# Mutations in a nanobody designed against a stress-response A/B barrel protein

The target is a stress-response A/B barrel domain-containing protein from Bacteroidota.

Target sequence: MLRHIVMMKFADRETRDKSARQVASLLNNLPDTVVSLKRMETGINLNTSHAAYDLVLTADFENKEGLEAYRIHPEHVAILNYLKPLVANSTVVDYFIKL

Starting nanobody, numbered sequentially along the chain: EVQLLESGGGLVQAGDSLRLSCAASGRTFSIHAMGWFRQAPGKEREFVAAISFSGSITYYADSVKGRFTISRDNAKNTVYLQMNSLKPEDTAIYYCAAGKIGLFRKVYSPENYEYWGQGTQVTVSS

Backbone model:
């Protein structure tokens, strides 16, 4: 399995909770439409310090081909377009896991 | 929030076509699933069609499959219902609705929609 982790920090601190909840709701429904997406988990960070990120997703794919199919999927691209003006910073980690 | 205004209703004959439009306001329109519902006199509001927030997935009631097409234009904040081969039983007030954010598969129930338009009358004479 390939695990894909993304952490996001929103630009507007006053709306971050609302933005995080909205995006989490959209992401959590993606396994129902994106066949290659085997698992999706989201978390809103309890830590609100200046250095903390706001939202994390953890996604599992069978392989790199599955991750690429997710990356270009219209449902995922629509979420990215919504996120673009809202996100100040993001980071990504991809690695293989044993099941 | 989101405000919705339907247009394009009217009186037509069986077999005719109509196109309904639903103009939406609000910054979050592009992340709401959208639906069309209808209500005939003395009947409960029934599901007609829905479309995912991206526009890539559509849903239809069995009674309208092949005749009605839902679409959306997120740049114009508008959702459409193209109604072809209209029948007298299509006579109703048609309502545009915006789903709760995250609504995906449970599109058929009115309770999963949080914003509603005022409706537009469609009357199909035989």
């Amino acid at each position: 399995m390939l695990r894909h982790i993304v952490m996001m920090k929103f630009a507007d601190r006053e709306t971050r909770d609302k933005s995080a909840r909205q995006v989490a709701s959209l992401l959590n429904n993606l396994p129902d439409t994106v066949v290659s997406l085997k698992r999706m988990e989201t978390g809103i960070n309890l830590n609100t310090s200046h250095a903390a990120y706001d939202l994390v997703l953890t996604a599992d794919f069978e392989n790199k081909e599955g991750l690429e199919a997710y990356r270009i999927h219209p449902e995922h691209v629509a979420i990215l377009n919504y996120l673009k003006p809202l996100v100040a910073n993001s980071t990504v980690v991809d690695y293989f896991i044993k099941l | 929030e989101v405000q919705l205004l339907e247009s394009g209703g009217g009186l037509v004959q069986a077999g005719d076509s109509l196109r309904l439009s639903c103009a939406a306001s609000g910054r979050t329109f592009s992340i709401h699933a959208m639906g069309w519902f209808r209500q005939a006199p003395g009947k409960e509001r029934e599901f007609v069609a829905a479309i995912s927030f991206s526009g890539s997935i559509t849903y239809y009631a069995d009674s309208v499959k092949g005749r009605f097409t839902i679409s959306r234009d997120n740049a114009k904040n508008t959702v459409y219902l193209q109604m072809n081969s209209l029948k007298p039983e299509d006579t109703a007030i048609y309502y545009c609705a915006a789903g709760k954010i995250g609504l995906f598969r449970k599109v058929y129930s009115p309770e999963n929609y949080e914003y509603w338009g005022q409706g537009t009358q469609v009357t199909v004479s035989s």

The structures and binding effects described here, however plausible, are predictions rather than measurements.

## Ser30Asn and Ile31Lys

According to the prediction, the Ser30Asn/Ile31Lys variant binds the target worse than the starting design. The mutations enlarge a polar side chain in CDR1 and turn its hydrophobic neighbor into a positive charge. Neither design can be placed reliably on the target, so contacts cannot explain the difference. The starting sequence remains the working design.

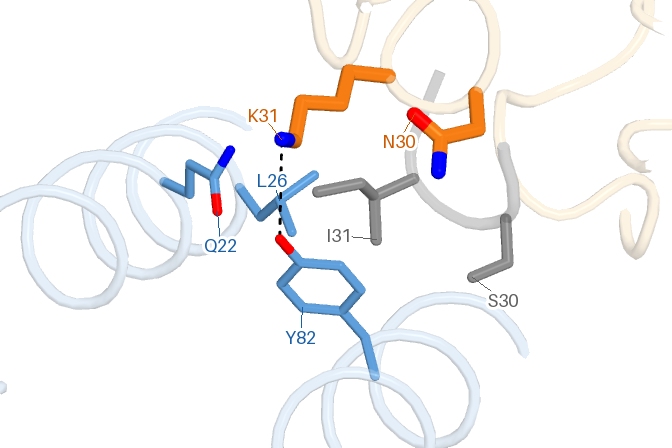
Ser30Asn and Ile31Lys, with old side chains in gray, new ones in orange, and target Gln22, Leu26 and Tyr82 in blue. Here and below, any dashes link polar atoms that lie close in one sampled model; the description keeps to bonds found in a majority of the models.

## Ile101Glu

As a result of Ile101Glu, predicted affinity toward the target falls. A branched hydrocarbon in CDR3 becomes a carboxylate, which is generally costly to bury, but the binding geometry is too uncertain, before and after, to establish a cause. The mutation is dropped.

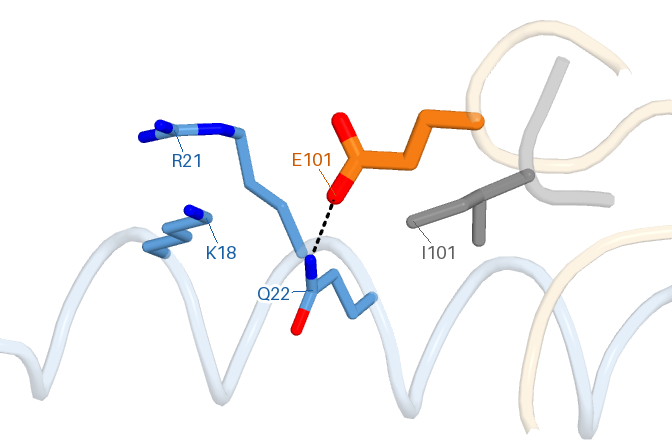
Ile101Glu with target Lys18, Arg21 and Gln22.

## Ile101Leu and Phe104Tyr

The Ile101Leu/Phe104Tyr variant is predicted to be a stronger binder than the working design. A defined binding mode now emerges, with CDR3 lying against target helices. Binder Leu101 rests on target Gln22, while binder Tyr104 contacts target Asn29, Leu30, Thr33 and Glu75 and hydrogen-bonds to the backbone of Leu26. The added hydroxyl may anchor the aromatic ring, although the effects of the two mutations cannot be separated. Both are carried forward.

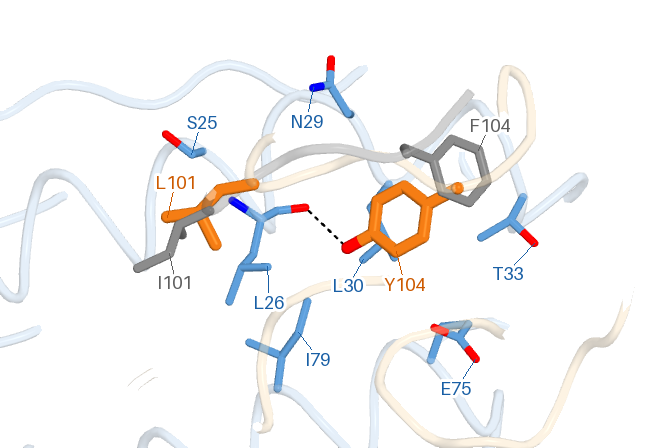
Ile101Leu and Phe104Tyr with target Leu26, Asn29, Leu30, Thr33 and Glu75.

## Phe53Trp and Tyr104Phe

The Phe53Trp/Tyr104Phe variant's computed affinity decreases sharply relative to the working design. Phe53 in CDR2 had lain against target Ala78 and Ile79, and the variant has no dependable placement. Tryptophan may be too bulky there, and binder position 104 also loses its hydroxyl, so either change could be responsible. Neither is kept.

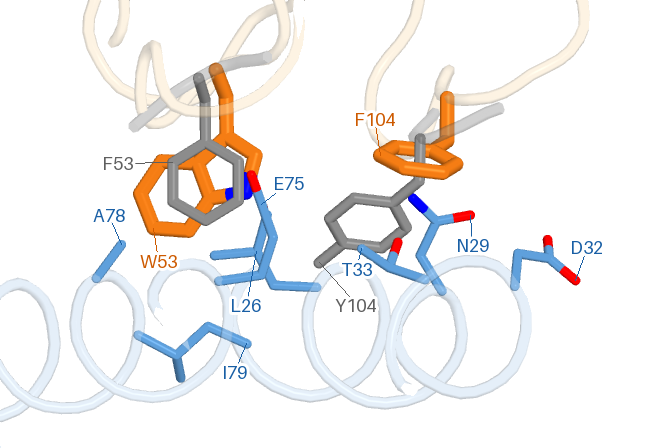
Phe53Trp and Tyr104Phe with target Leu26, Asn29, Glu75, Ala78 and Ile79.

## Arg105Tyr

The prediction has the Arg105Tyr variant binding far worse than the working design. Arg105 in CDR3 leans on target Asp32 and hydrogen-bonds to its backbone, whereas with tyrosine the binding mode becomes uncertain. A rigid, neutral ring probably suits this acidic neighbor less than a flexible, positive side chain does. Arginine stays.

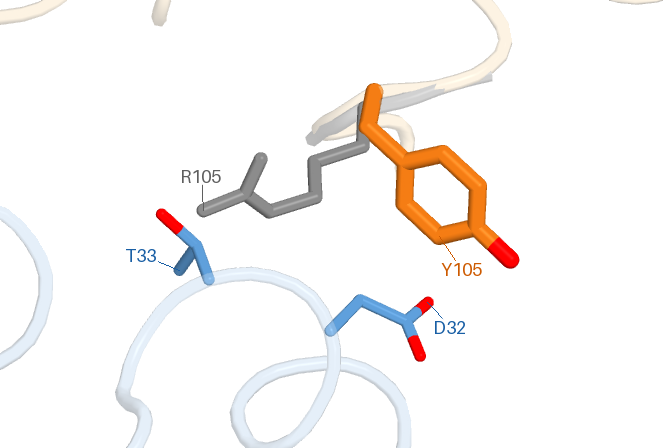
Arg105Tyr with target Asp32 and Thr33.

## Ser52Gly

With Ser52Gly, much of the predicted affinity is lost. Ser52 in CDR2 hydrogen-bonds to target Glu75. Glycine removes the hydroxyl and loosens the backbone, either of which could explain why the nanobody no longer settles into a clear position. The working design keeps serine.

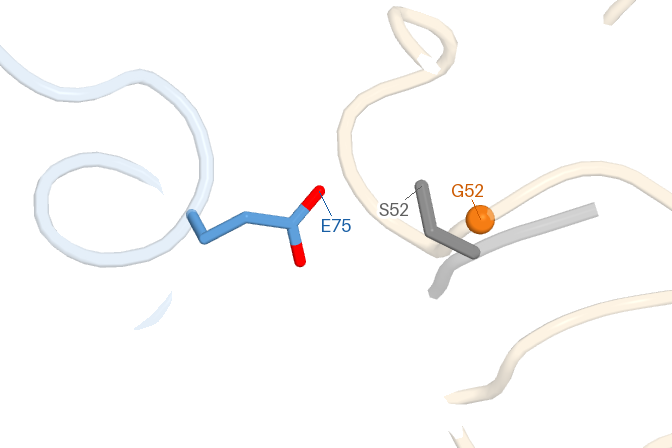
Ser52Gly with target Glu75.

## Ser56Glu and Tyr104Asp

The Ser56Glu/Tyr104Asp variant is expected to be a much weaker binder than the working design. Both original residues meet target Glu75, Ser56 of CDR2 through a hydrogen bond and Tyr104 of CDR3 through packing. The variant cannot be positioned with confidence. Charge repulsion from the new carboxylates and loss of the aromatic ring are both plausible causes, and the pair is discarded.

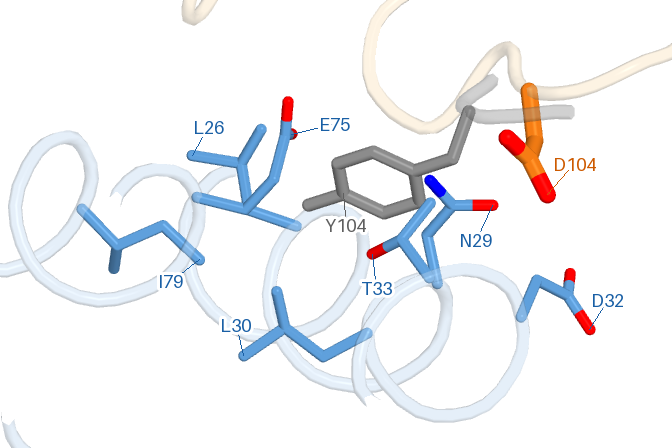
Tyr104Asp with target Leu26, Asn29, Leu30, Thr33 and Glu75.

## Gly102Ser

The Gly102Ser variant's modelled affinity decreases greatly. The backbone of Gly102 in CDR3 hydrogen-bonds to target Asn29, and with serine no reliable complex emerges. This close approach may leave no room for a side chain, or may need a loop shape that favors glycine. Glycine is retained.

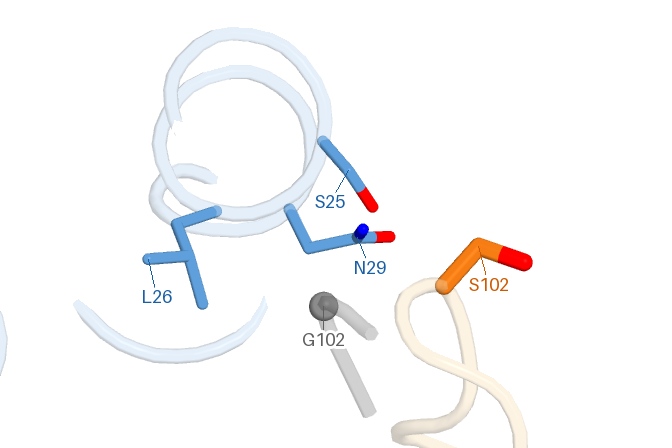
Gly102Ser with target Ser25, Leu26 and Asn29.

## Tyr104Arg

According to the prediction, the Tyr104Arg variant binds far worse than the working design. Tyrosine's packing around target Asn29, Leu30 and Thr33 and its bond to the Leu26 backbone give way to an unresolved interface. Arginine can also donate hydrogen bonds, which suggests that the site depends on the shape or neutrality of the ring. Tyrosine stays.

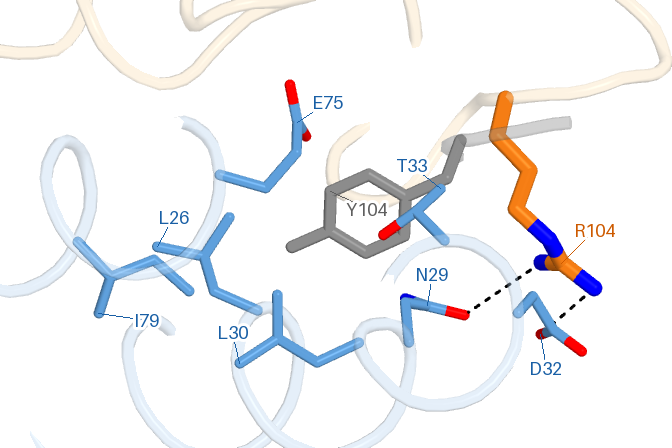
Tyr104Arg with target Leu26, Asn29, Leu30, Thr33 and Glu75.

## Leu101Tyr

As a result of Leu101Tyr, a large share of the computed affinity is lost. Binder Leu101 sits against target Gln22, while the tyrosine variant has no trustworthy orientation. The longer, rigid side chain may not fit between CDR3 and the target helix. The mutation is not adopted.

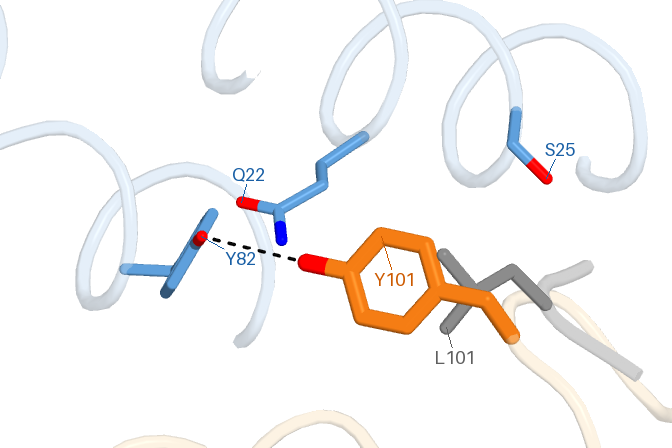
Leu101Tyr with target Gln22, Ser25 and Tyr82.

## Thr28Asn

The Thr28Asn variant is about the same as the working design in predicted binding. Thr28 in CDR1 only grazes target Gln22, and asparagine brushes target Lys18, Gln22 and Tyr82 just as lightly. Elsewhere, binder Tyr104 loses its contact with target Glu75. This peripheral position seems to accept either small polar residue, and the working design keeps threonine.

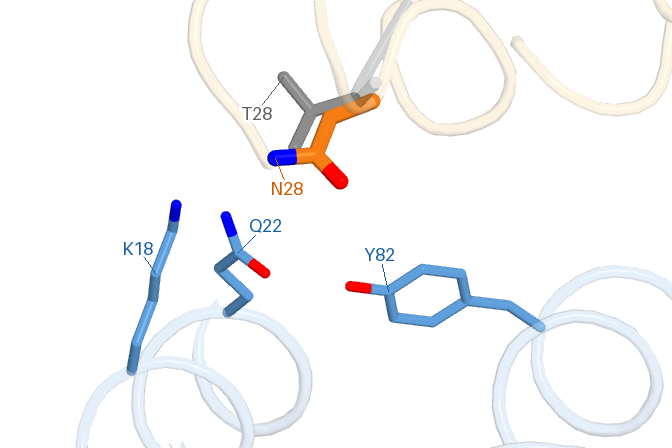
Thr28Asn with target Lys18, Gln22 and Tyr82.

## Leu101Gly and Tyr104Phe

The Leu101Gly/Tyr104Phe variant's predicted affinity decreases steeply. CDR3 gives up both the side chain that meets target Gln22 and the hydroxyl that presumably bonds to the target Leu26 backbone, and its placement becomes unclear. The loss cannot be assigned to either mutation alone, and neither is retained.

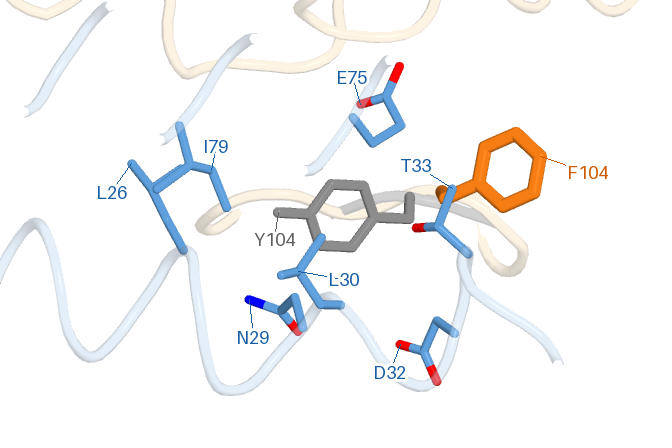
Tyr104Phe with target Leu26, Asn29, Leu30, Thr33 and Glu75.

## Ile31Val

In the prediction, the Ile31Val variant binds much worse than the working design. Ile31 in CDR1 nestles among target Gln22, Leu26 and Tyr82. Valine is only one carbon smaller, yet it leaves the complex poorly defined, suggesting that this largely hydrophobic patch needs isoleucine's full reach. Isoleucine is kept.

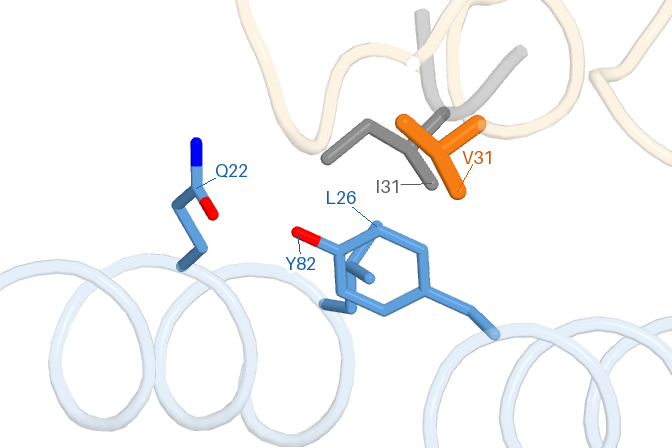
Ile31Val with target Gln22, Leu26 and Tyr82.

## Leu101Phe and Gly102Asn

With Leu101Phe and Gly102Asn together, modelled affinity is greatly reduced. The original CDR3 residues supply packing against target Gln22 and a backbone hydrogen bond to target Asn29, while the variant's contacts cannot be assigned reliably. Both replacements add bulk where the loop runs close to the helix, so crowding is a plausible cause. The working design is unchanged.

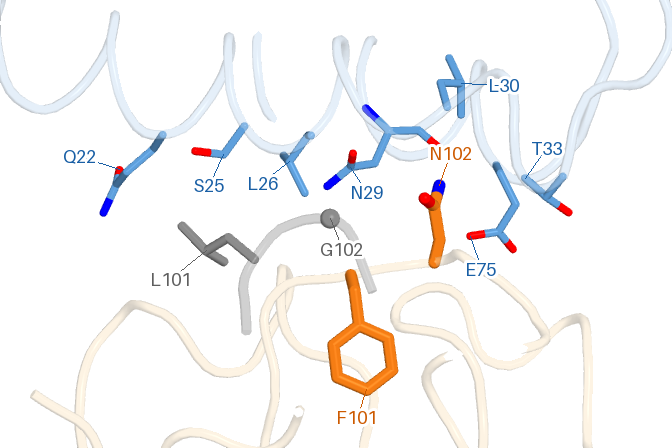
Leu101Phe and Gly102Asn, laid onto the earlier design's pose, with target Gln22, Ser25, Leu26 and Asn29.

## Arg105Lys

The Arg105Lys variant is computed to be a stronger binder than the working design. Lysine keeps the positive charge and the contact with target Asp32, but not arginine's hydrogen bond to that residue's backbone. Meanwhile, binder Tyr104 switches its hydrogen bond from the target Leu26 backbone to target Glu75. These exchanges do not clearly explain the gain, though the slimmer side chain may fit more easily. Lys105 enters the working design.

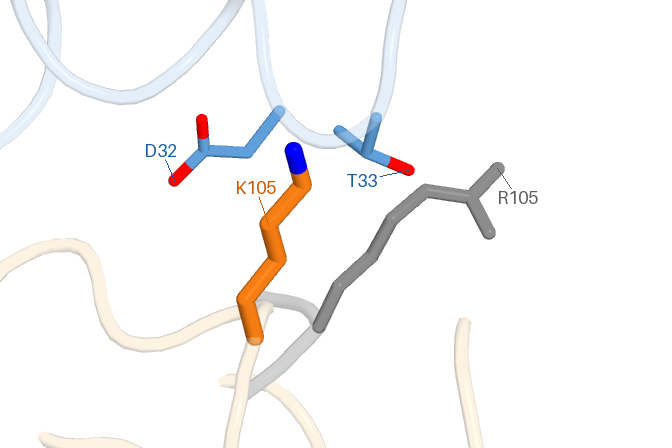
Arg105Lys with target Asp32 and Thr33.

## Lys105Ala

The Lys105Ala variant's expected affinity decreases. Alanine still touches target Asp32 but offers no complementary charge. Binder Leu101 loses contact with target Ser25, and binder Tyr104 parts from target Asp32 and returns its hydrogen bond from Glu75 to the Leu26 backbone. Lysine's charge or length may therefore help seat the whole loop, and it is retained.

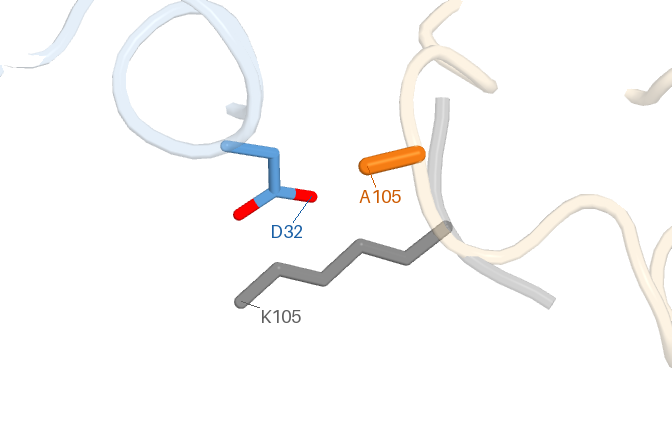
Lys105Ala with target Asp32.

## Phe53Leu

According to the prediction, the Phe53Leu variant binds far better than the working design. Phe53 in CDR2 contacts target Leu26, Ala78 and Ile79. Leucine keeps only Ala78 of these, but its backbone now hydrogen-bonds to target Glu75. Binder Ser54 adds its own backbone bond to Glu75 and rests on target Pro74, and binder Thr28 meets target Tyr82. Contacts of binder Ile57 with target Glu75 and binder Leu101 with target Ser25 disappear.

The smaller side chain appears to let CDR2 settle around Glu75, trading some hydrophobic contact for hydrogen bonds. Leu53 is carried forward.

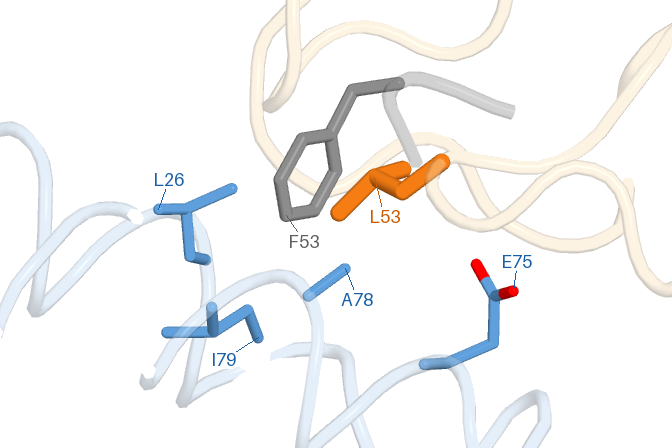
Phe53Leu with target Leu26, Glu75, Ala78 and Ile79.

## Ser56Asp and Leu101Glu

As a result of Ser56Asp and Leu101Glu, much predicted affinity is lost. Binder Asp56 still lies on target Pro74 but lacks serine's hydrogen bond to target Glu75, which it may repel. Binder Glu101 keeps contact with target Gln22 and gains a hydrogen bond to it, but loses leucine's hydrophobic contact with target Leu26. The new bond apparently does not offset the combined losses, and neither mutation is kept.

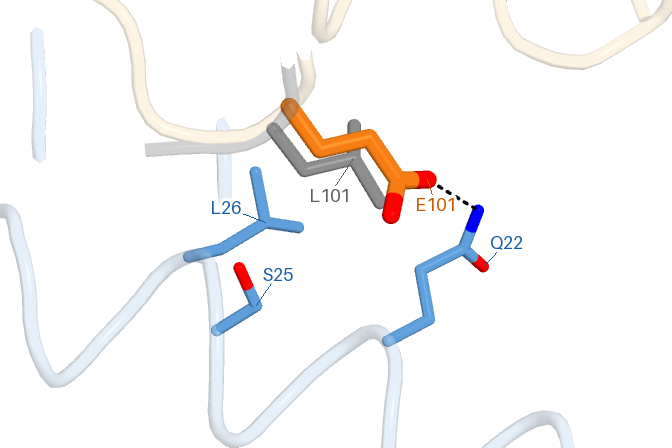
Leu101Glu with target Gln22, Ser25 and Leu26.

## The final design and what the target favors

The best design carries Phe53Leu, Ile101Leu, Phe104Tyr and Arg105Lys. It is predicted to bind far better than the starting nanobody, through a confidently modelled interface.

Final sequence: EVQLLESGGGLVQAGDSLRLSCAASGRTFSIHAMGWFRQAPGKEREFVAAISLSGSITYYADSVKGRFTISRDNAKNTVYLQMNSLKPEDTAIYYCAAGKLGLYKKVYSPENYEYWGQGTQVTVSS

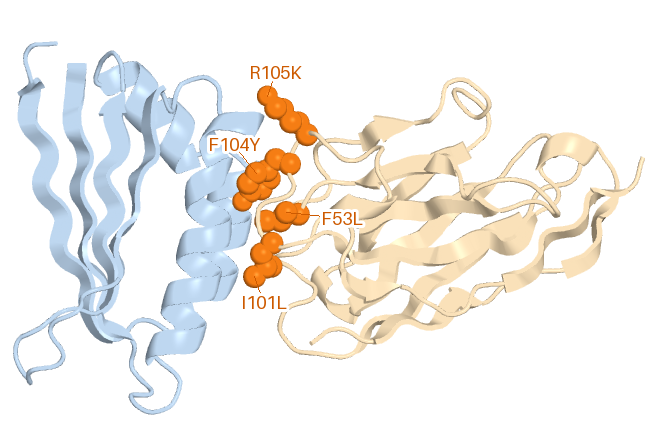
The final complex, with the target in pale blue, the binder in pale orange and side chains that differ from the start as orange spheres.

On this helical surface, the predictions favor a compact CDR2 that surrounds target Glu75 with hydrogen bonds. Binder Ser52, Ser54 and Ser56 supply small, neutral donors, joined by the backbone at positions 53 and 54. Leucine serves much better than phenylalanine at 53, beside target Ala78.

Around target Leu26, they favor closely fitted aliphatic side chains: isoleucine at binder position 31 and leucine at 101. Nearby, binder Arg27 hydrogen-bonds to target Tyr82, though its contribution is untested. CDR3 does best with glycine at 102, bonded through its backbone to target Asn29, and lysine at 105, against target Asp32. Tyrosine is favored at binder position 104, where in the final model it spans target Asn29, Leu30, Asp32 and Thr33 and bonds to the Leu26 backbone.

The predictions disfavor shortening binder Ile31, removing the Ser52 side chain, adding one at 102, placing tyrosine at 101 or 105, and exchanging Tyr104 for arginine. Acidic residues at 56, 101 and 104 also appear unfavorable, although the evidence at 56 and 104 comes only from paired mutations.